The target was an ATP synthase F1 complex delta/epsilon subunit N-terminal domain-containing protein from Chloroflexota, with the sequence: MATEPIHLVVLTPSEVLLASSQVKQVHAHLADGGSIGILPRHAPLIAETVAAPLTYVDEQGRHTLELEPGILHIDRSGVTVLTSGRSHPAQAAQSPVEQADS

The starting binder was a 122-residue nanobody: QVQLVESGGGLVQPGGSLRLSCAASGRGGSLTNFVFLAWFRQAPGQGLEAVATISSSEGETYYADSVKGRFTISRDNSKNTLYLQMNSLRAEDTAVYYCAAVDSSYPPRAYWGQGTLVTVSS

A model of the two together, with the target as the first chain:
Amino acid sequence: MATEPIHLVVLTPSEVLLASSQVKQVHAHLADGGSIGILPRHAPLIAETVAAPLTYVDEQGRHTLELEPGILHIDRSGVTVLTSGRSHPAQAAQSPVEQADS
Amino acid sequence: QVQLVESGGGLVQPGGSLRLSCAASGRGGSLTNFVFLAWFRQAPGQGLEAVATISSSEGETYYADSVKGRFTISRDNSKNTLYLQMNSLRAEDTAVYYCAAVDSSYPPRAYWGQGTLVTVSS
């Protein structure tokens, strides 16, 4: 049976980093020290993510976003990640009210 | 446009309590219009940390391990306000606290308040 794609959205306070309805699977790292693989029709979940890669697979292959900590939310509509932004290893701290691309 | 405004921060001694409020307003700013709402915090010299989350539809909650049993997220849809009750405060809870919300648009939009400072100090 063909599997319906995942609707994946990654958000910051100021922008949409990713919005795709063609995602086959998502992998995220959680604050409890574990990780989660998300396939279509995954059970509902709210969890905290850590500063780590978010990996997703679509028809183009495997892709990675390096993200700051955030919230992972899974429901019937899809997967939403809210984060302060992409990770910058050289950065000490950021305010979420500052512009993300400074 | 949606606006979120935090209040209730201040100086408090270790072991004390505060309640933070996040009032939502503007077109599309009804709490029932959001998929979920959250509190984040940022301590001096540190990255942003998710503290607590509440889903709009079923009221499911999530708490960071560092605050479980001490903090309670809640909402009052009639006052269009999100709350964070913070008990048994510790010096480590010192941070600017931000309210955040994600709506049900396509694509979803995130909204973020300006923050309210909580200082826990003896």

The site lay mainly on the target's strands, where hydrophobic Val9, Leu11, Ile46, Ile71 and Leu82 were accompanied by polar Glu48 and His73. The nanobody met it with its three CDR loops and several framework residues. Positions are numbered sequentially along each chain, not by an antibody scheme, and all replacements were in the binder. Both structures and outcomes came from a prediction model, so real binding may differ.

## Variant 1: Tyr106Leu

Tyr106Leu, in CDR3, was predicted to match the starting design, which was retained. The tyrosine only grazed target His7 and the leucine found no stable partner, so little seemed to depend on the ring.

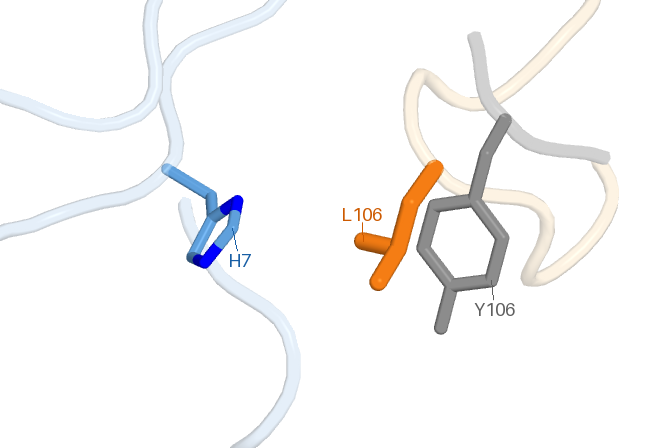
Tyr106Leu near target His7, with the old side chain gray, the new one orange and target residues blue. Each close-up shows one of several predicted models, with close polar atoms joined by dashes; the text counts only contacts that most of the models share.

## Variant 2: Phe36Leu

Per the model, Phe36Leu in CDR1 probably did not alter affinity, and it was not kept. Phenylalanine had lain against target Ile71, His73 and Leu82, whereas the smaller leucine reached only His73. A new hydrogen bond from binder Tyr106 to the backbone of target Ser21 may have compensated.

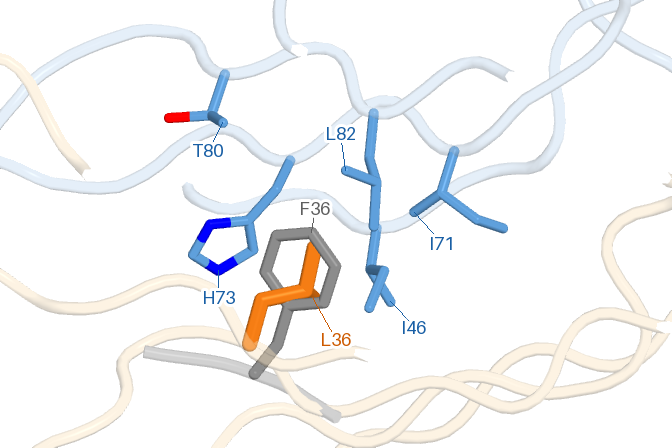
Phe36Leu with target Ile71, His73 and Leu82.

## Variant 3: Val35Pro, Phe36Val, Ser55Met, Pro107Asp

The variant combining Val35Pro, Phe36Val, Ser55Met and Pro107Asp was expected to bind far less strongly than the starting design. It could not be placed reliably on the target. Of the replaced residues, which spanned all three CDRs, only Phe36 had packed closely. Losing its ring was one plausible cause, but proline could also have distorted CDR1.

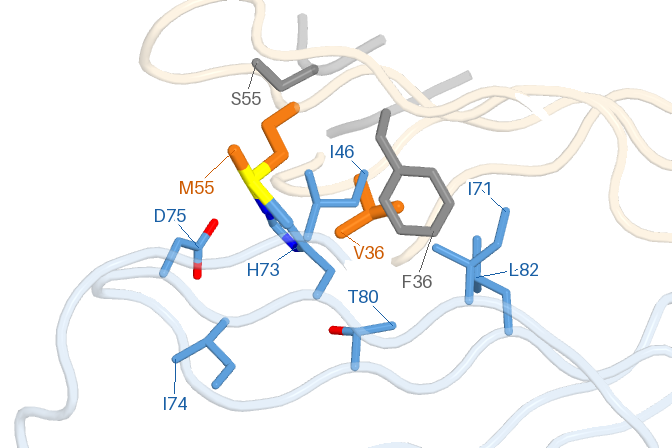
Phe36Val and Ser55Met with target Ile46, Ile71, His73 and Leu82.

## Variant 4: Val35His

With Val35His in CDR1, predicted binding remained essentially unchanged. Valine had brushed target His73 and Asp75, while histidine formed hydrogen bonds to Asp75 and Ser77. These may merely have replaced bonds to water, and the valine stayed.

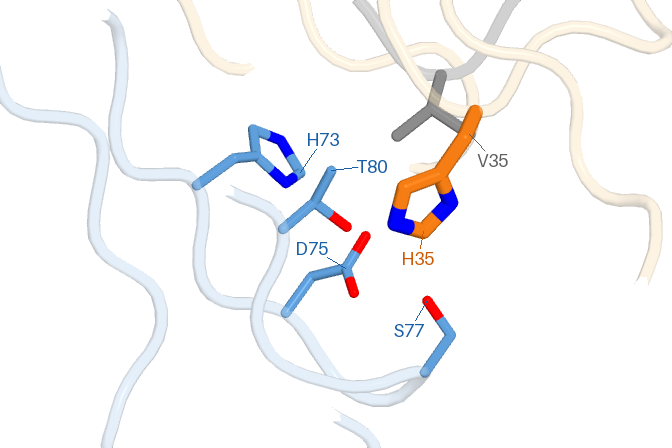
Val35His with target His73, Asp75 and Ser77.

## Variant 5: Phe36His, Tyr62Asn

Phe36His with Tyr62Asn greatly underperformed the starting design in the prediction, and no dependable complex emerged. Binder Tyr62, in CDR2, had covered target Ile46, Ala47 and Glu48 and hydrogen-bonded to the last. Exchanging both aromatic residues for smaller, more polar ones probably left the hydrophobic surface poorly covered.

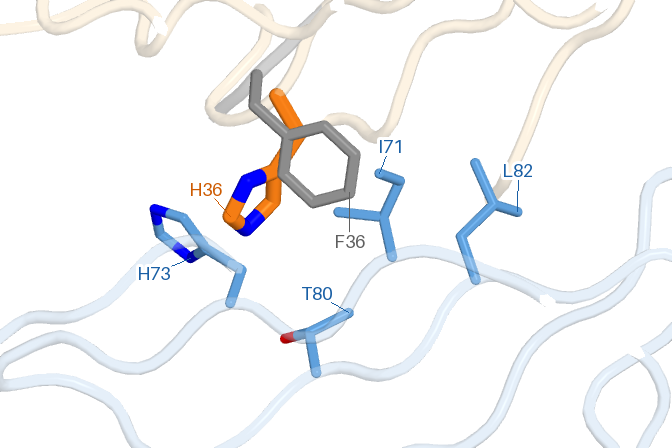
Phe36His, laid onto the earlier design's pose, with target Ile71, His73 and Leu82.

## Variant 6: Tyr62Leu, Ala110Ser

According to the model, Tyr62Leu with Ala110Ser probably raised affinity greatly, and this became the best design so far. Leucine still covered target Ile46, Ala47 and Glu48, though without the hydrogen bond. In CDR3, serine preserved alanine's contact with target Leu11 and added a hydrogen bond to the backbone of Thr12. That bond offered a plausible explanation, but neither replacement was tested alone.

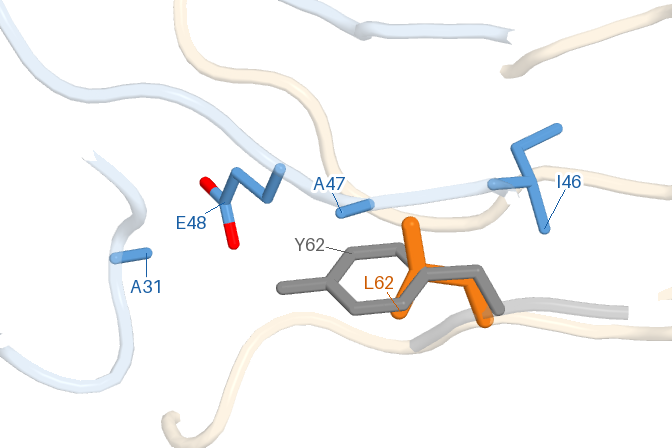
Tyr62Leu with target Ile46, Ala47 and Glu48.

## Variant 7: Phe36Trp, Tyr106Phe

The Phe36Trp and Tyr106Phe variant was predicted to bind much less strongly than the best design so far. Tryptophan reached target Thr80 but left Ile46 and Ile71. Binder Phe106, lacking a hydroxyl, lost the hydrogen bond to target His7 and moved onto Ala19, Ser20 and Ser21. The whole nanobody shifted, separating its Thr53 from target Ile46 and its Val102 from target Leu82, perhaps because tryptophan was too bulky.

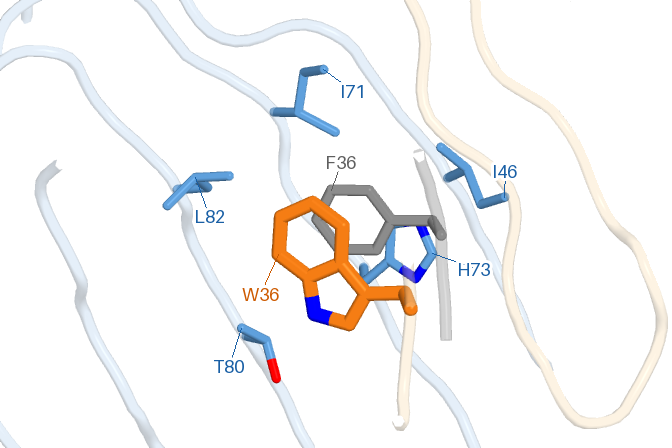
Phe36Trp with target Ile46, Ile71, His73, Thr80 and Leu82.

## Variant 8: Phe36Asn, Thr53Ile

With Phe36Asn and Thr53Ile, computed binding deteriorated sharply, and the nanobody's position became uncertain. Both original residues, in CDR1 and CDR2 respectively, had rested on target Ile46 and Ile71. A small polar amide probably suited that patch poorly, although the larger isoleucine may have contributed.

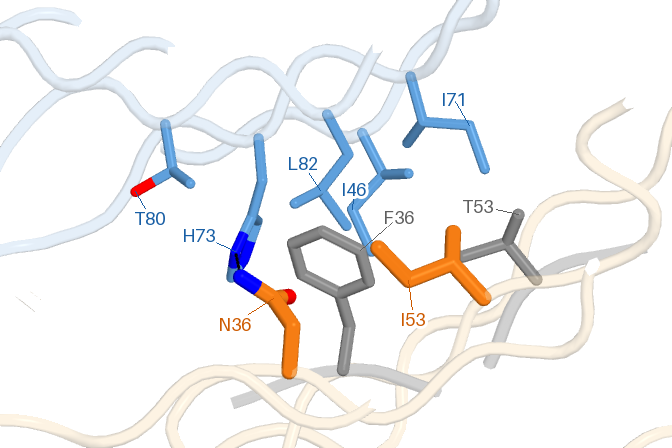
Phe36Asn and Thr53Ile with target Ile46, Ile71 and His73.

## Variant 9: Thr53Ile, Leu62Val, Val102Leu, Ser110Arg

The set Thr53Ile, Leu62Val, Val102Leu and Ser110Arg fell far below the best design so far in predicted binding. Arginine hydrogen-bonded to the target backbone at Thr12, Pro13 and Ser14, but packing thinned elsewhere. Binder position 53 lost target Ile46, position 62 lost Ala47 and Glu48, and position 102 traded Leu82 for Thr80. Framework Ala50 and Trp112 also parted from target Ile71 and Leu82, respectively. The added bonds apparently could not offset these losses.

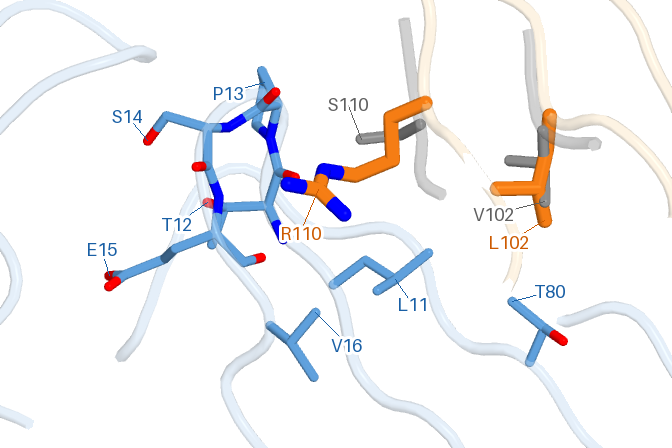
Ser110Arg and Val102Leu with target Leu11, Thr12, Pro13, Ser14 and Thr80.

## Variant 10: Ser104Leu

Per the model, Ser104Leu in CDR3 probably boosted affinity by a wide margin, and it was carried forward. Serine had lacked a stable partner, whereas leucine settled against target Val9, presumably shielding it from water. Nearby, binder Ser55 gained a hydrogen bond to target His73, binder Phe36 exchanged target Ile46 for Thr80, and binder Tyr106 ceased packing against target His7.

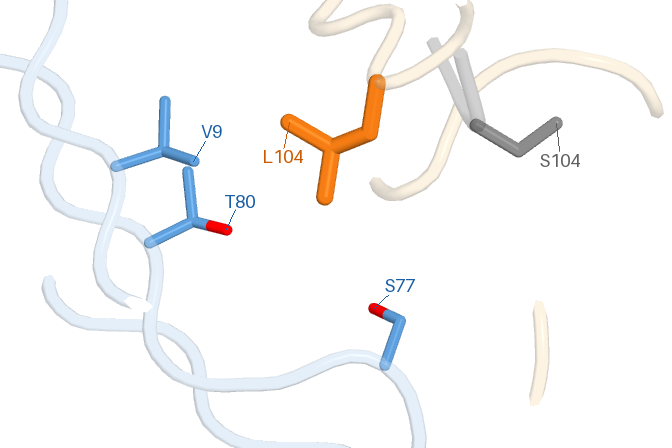
Ser104Leu with target Val9, Ser77 and Thr80.

## Variant 11: Ala38Arg, Thr53Val, Leu62Tyr, Val102Ala

The variant carrying Ala38Arg, Thr53Val, Leu62Tyr and Val102Ala was expected to bind far more weakly than the best design so far. The long CDR1 arginine reached target Leu82 and the Thr12 backbone, while the short CDR3 alanine lost Leu82 and scarcely met Leu11. The valine traded target Ile46 for Leu82, and the tyrosine hydrogen-bonded to Glu48. The nanobody moved, drawing its Phe36 and Phe40 off target Ile71 and bringing its Asp65 near the similarly charged target Glu48. Lost packing and repulsion may both have mattered.

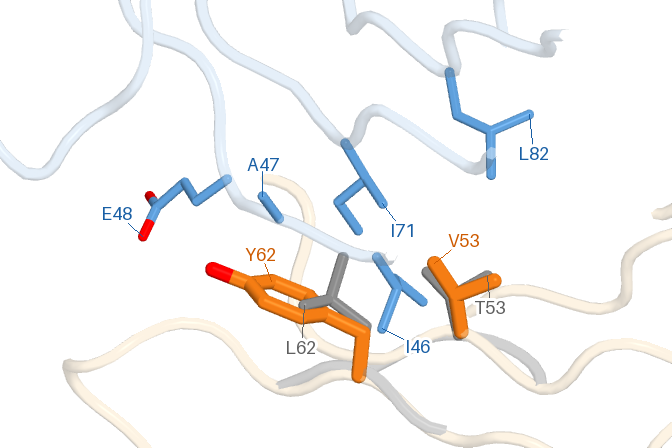
Leu62Tyr and Thr53Val with target Ile46, Glu48, Ile71 and Leu82, the old binder laid onto the new pose.

## Variant 12: Thr32Ser, Ser56Val, Glu58Asp, Leu62Tyr

With Thr32Ser, Ser56Val, Glu58Asp and Leu62Tyr, predicted binding improved, and all four were kept. Positions 32 in CDR1 and 56 in CDR2 had no lasting contact before or after, and position 58 still only skimmed target Pro44. The restored tyrosine covered the same residues as leucine, and binder Val35 lost its packing against target His73. These contacts did not explain the gain.

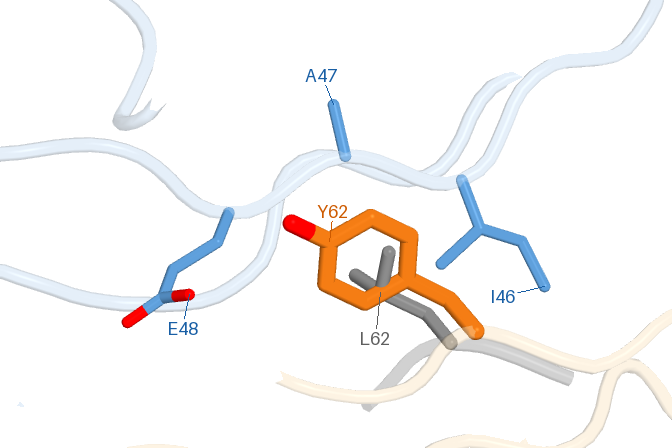
Leu62Tyr with target Ile46, Ala47 and Glu48.

## Variant 13: Phe36Met, Thr53Ile

Phe36Met with Thr53Ile was computed to underperform the best design so far. Isoleucine retained threonine's partners, but methionine held only target His73 and Leu82, giving up Ile71 and Thr80. Binder Val35 and Ser55 gained contacts, while Phe40, Leu48 and Pro108 lost some. A flexible chain may have filled this space less well than a flat ring.

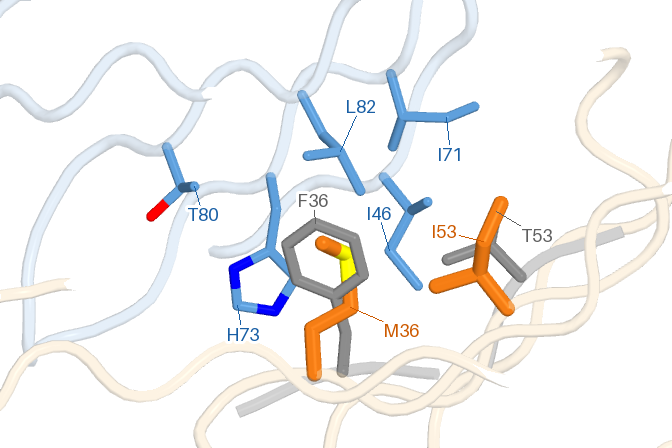
Phe36Met and Thr53Ile with target Ile46, Ile71, His73, Thr80 and Leu82.

## Variant 14: Arg109Ser

The model suggested that Arg109Ser in CDR3 left affinity about the same, and it was not adopted. Either side chain only brushed target Leu11, so the charge seemed dispensable. Binder Ser110 regained packing against that leucine without evident benefit.

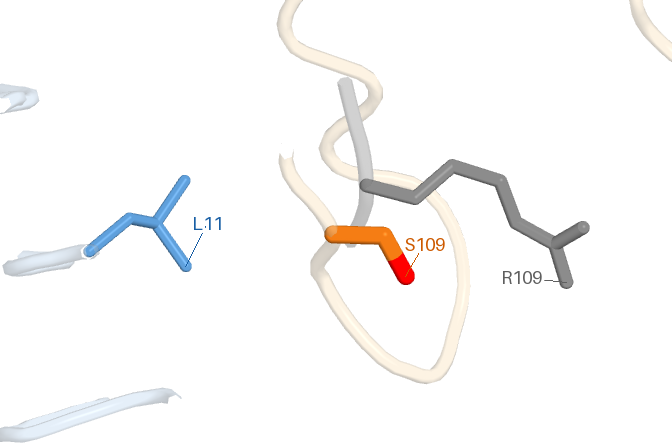
Arg109Ser with target Leu11.

## Variant 15: Asp58Gly, Ala100Ser, Arg109Trp, Ser110Arg

The variant with Asp58Gly, Ala100Ser, Arg109Trp and Ser110Arg was predicted to bind much less strongly than the best design so far. No reliable arrangement was found. The first three positions had made only glancing contacts, whereas binder Ser110 had bonded to the backbone of target Thr12. Two bulky newcomers side by side may have crowded CDR3, but the cause was not isolated.

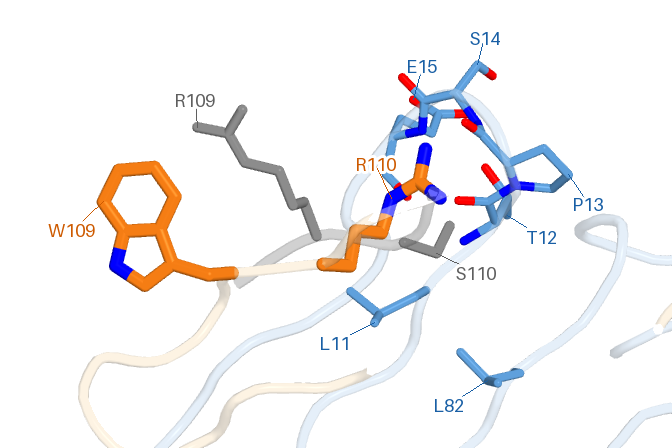
Ser110Arg and Arg109Trp with target Leu11, Thr12 and Pro13.

## Variant 16: Leu104Asp

With Leu104Asp, modelled binding deteriorated relative to the best design so far. Aspartate abandoned target Val9, and binder Pro108 lost target Val16. A short, charged side chain probably preferred water to this hydrophobic patch.

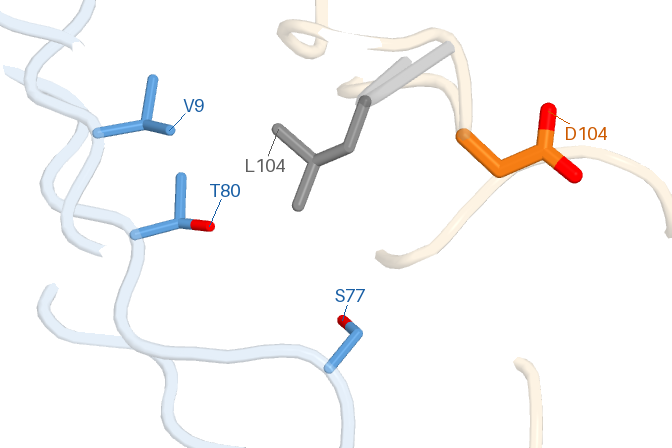
Leu104Asp with target Val9, Ser77 and Thr80.

## The final design

Variant 12 was the best overall, with far stronger predicted binding than the start. It carried Thr32Ser, Ser56Val, Glu58Asp, Ser104Leu and Ala110Ser, position 62 having returned to tyrosine: QVQLVESGGGLVQPGGSLRLSCAASGRGGSLSNFVFLAWFRQAPGQGLEAVATISVSDGETYYADSVKGRFTISRDNSKNTLYLQMNSLRAEDTAVYYCAAVDLSYPPRSYWGQGTLVTVSS

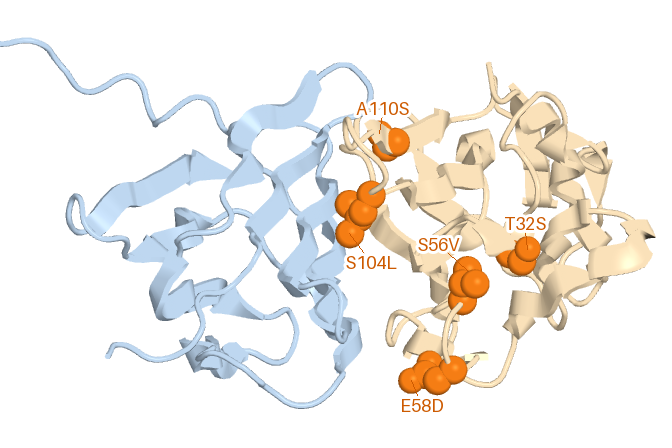
The final complex, with the target pale blue, the binder pale orange and side chains that differ from the start as orange spheres.

The predictions favored hydrophobic coverage of the target's strands. The clearest case was leucine at binder position 104, against target Val9, where serine and aspartate both did worse. Binder Phe36 covered target Ile71, His73, Thr80 and Leu82, although leucine was tolerated in its place, and either tyrosine or leucine at position 62 served target Ile46, Ala47 and Glu48. Binder Thr53, Val102 and Pro108, with framework Phe40, Leu48, Ala50 and Trp112, completed the packing, while small serines at 55 and 110 hydrogen-bonded to target His73 and the Thr12 backbone.

On evidence from combined replacements only, the predictions disfavored small, polar or oversized residues at position 36, as well as methionine there, isoleucine or valine at 53, asparagine or valine at 62, resizing Val102, and arginine at 110. Extra hydrogen bonds brought no predicted advantage where hydrophobic packing was widely lost.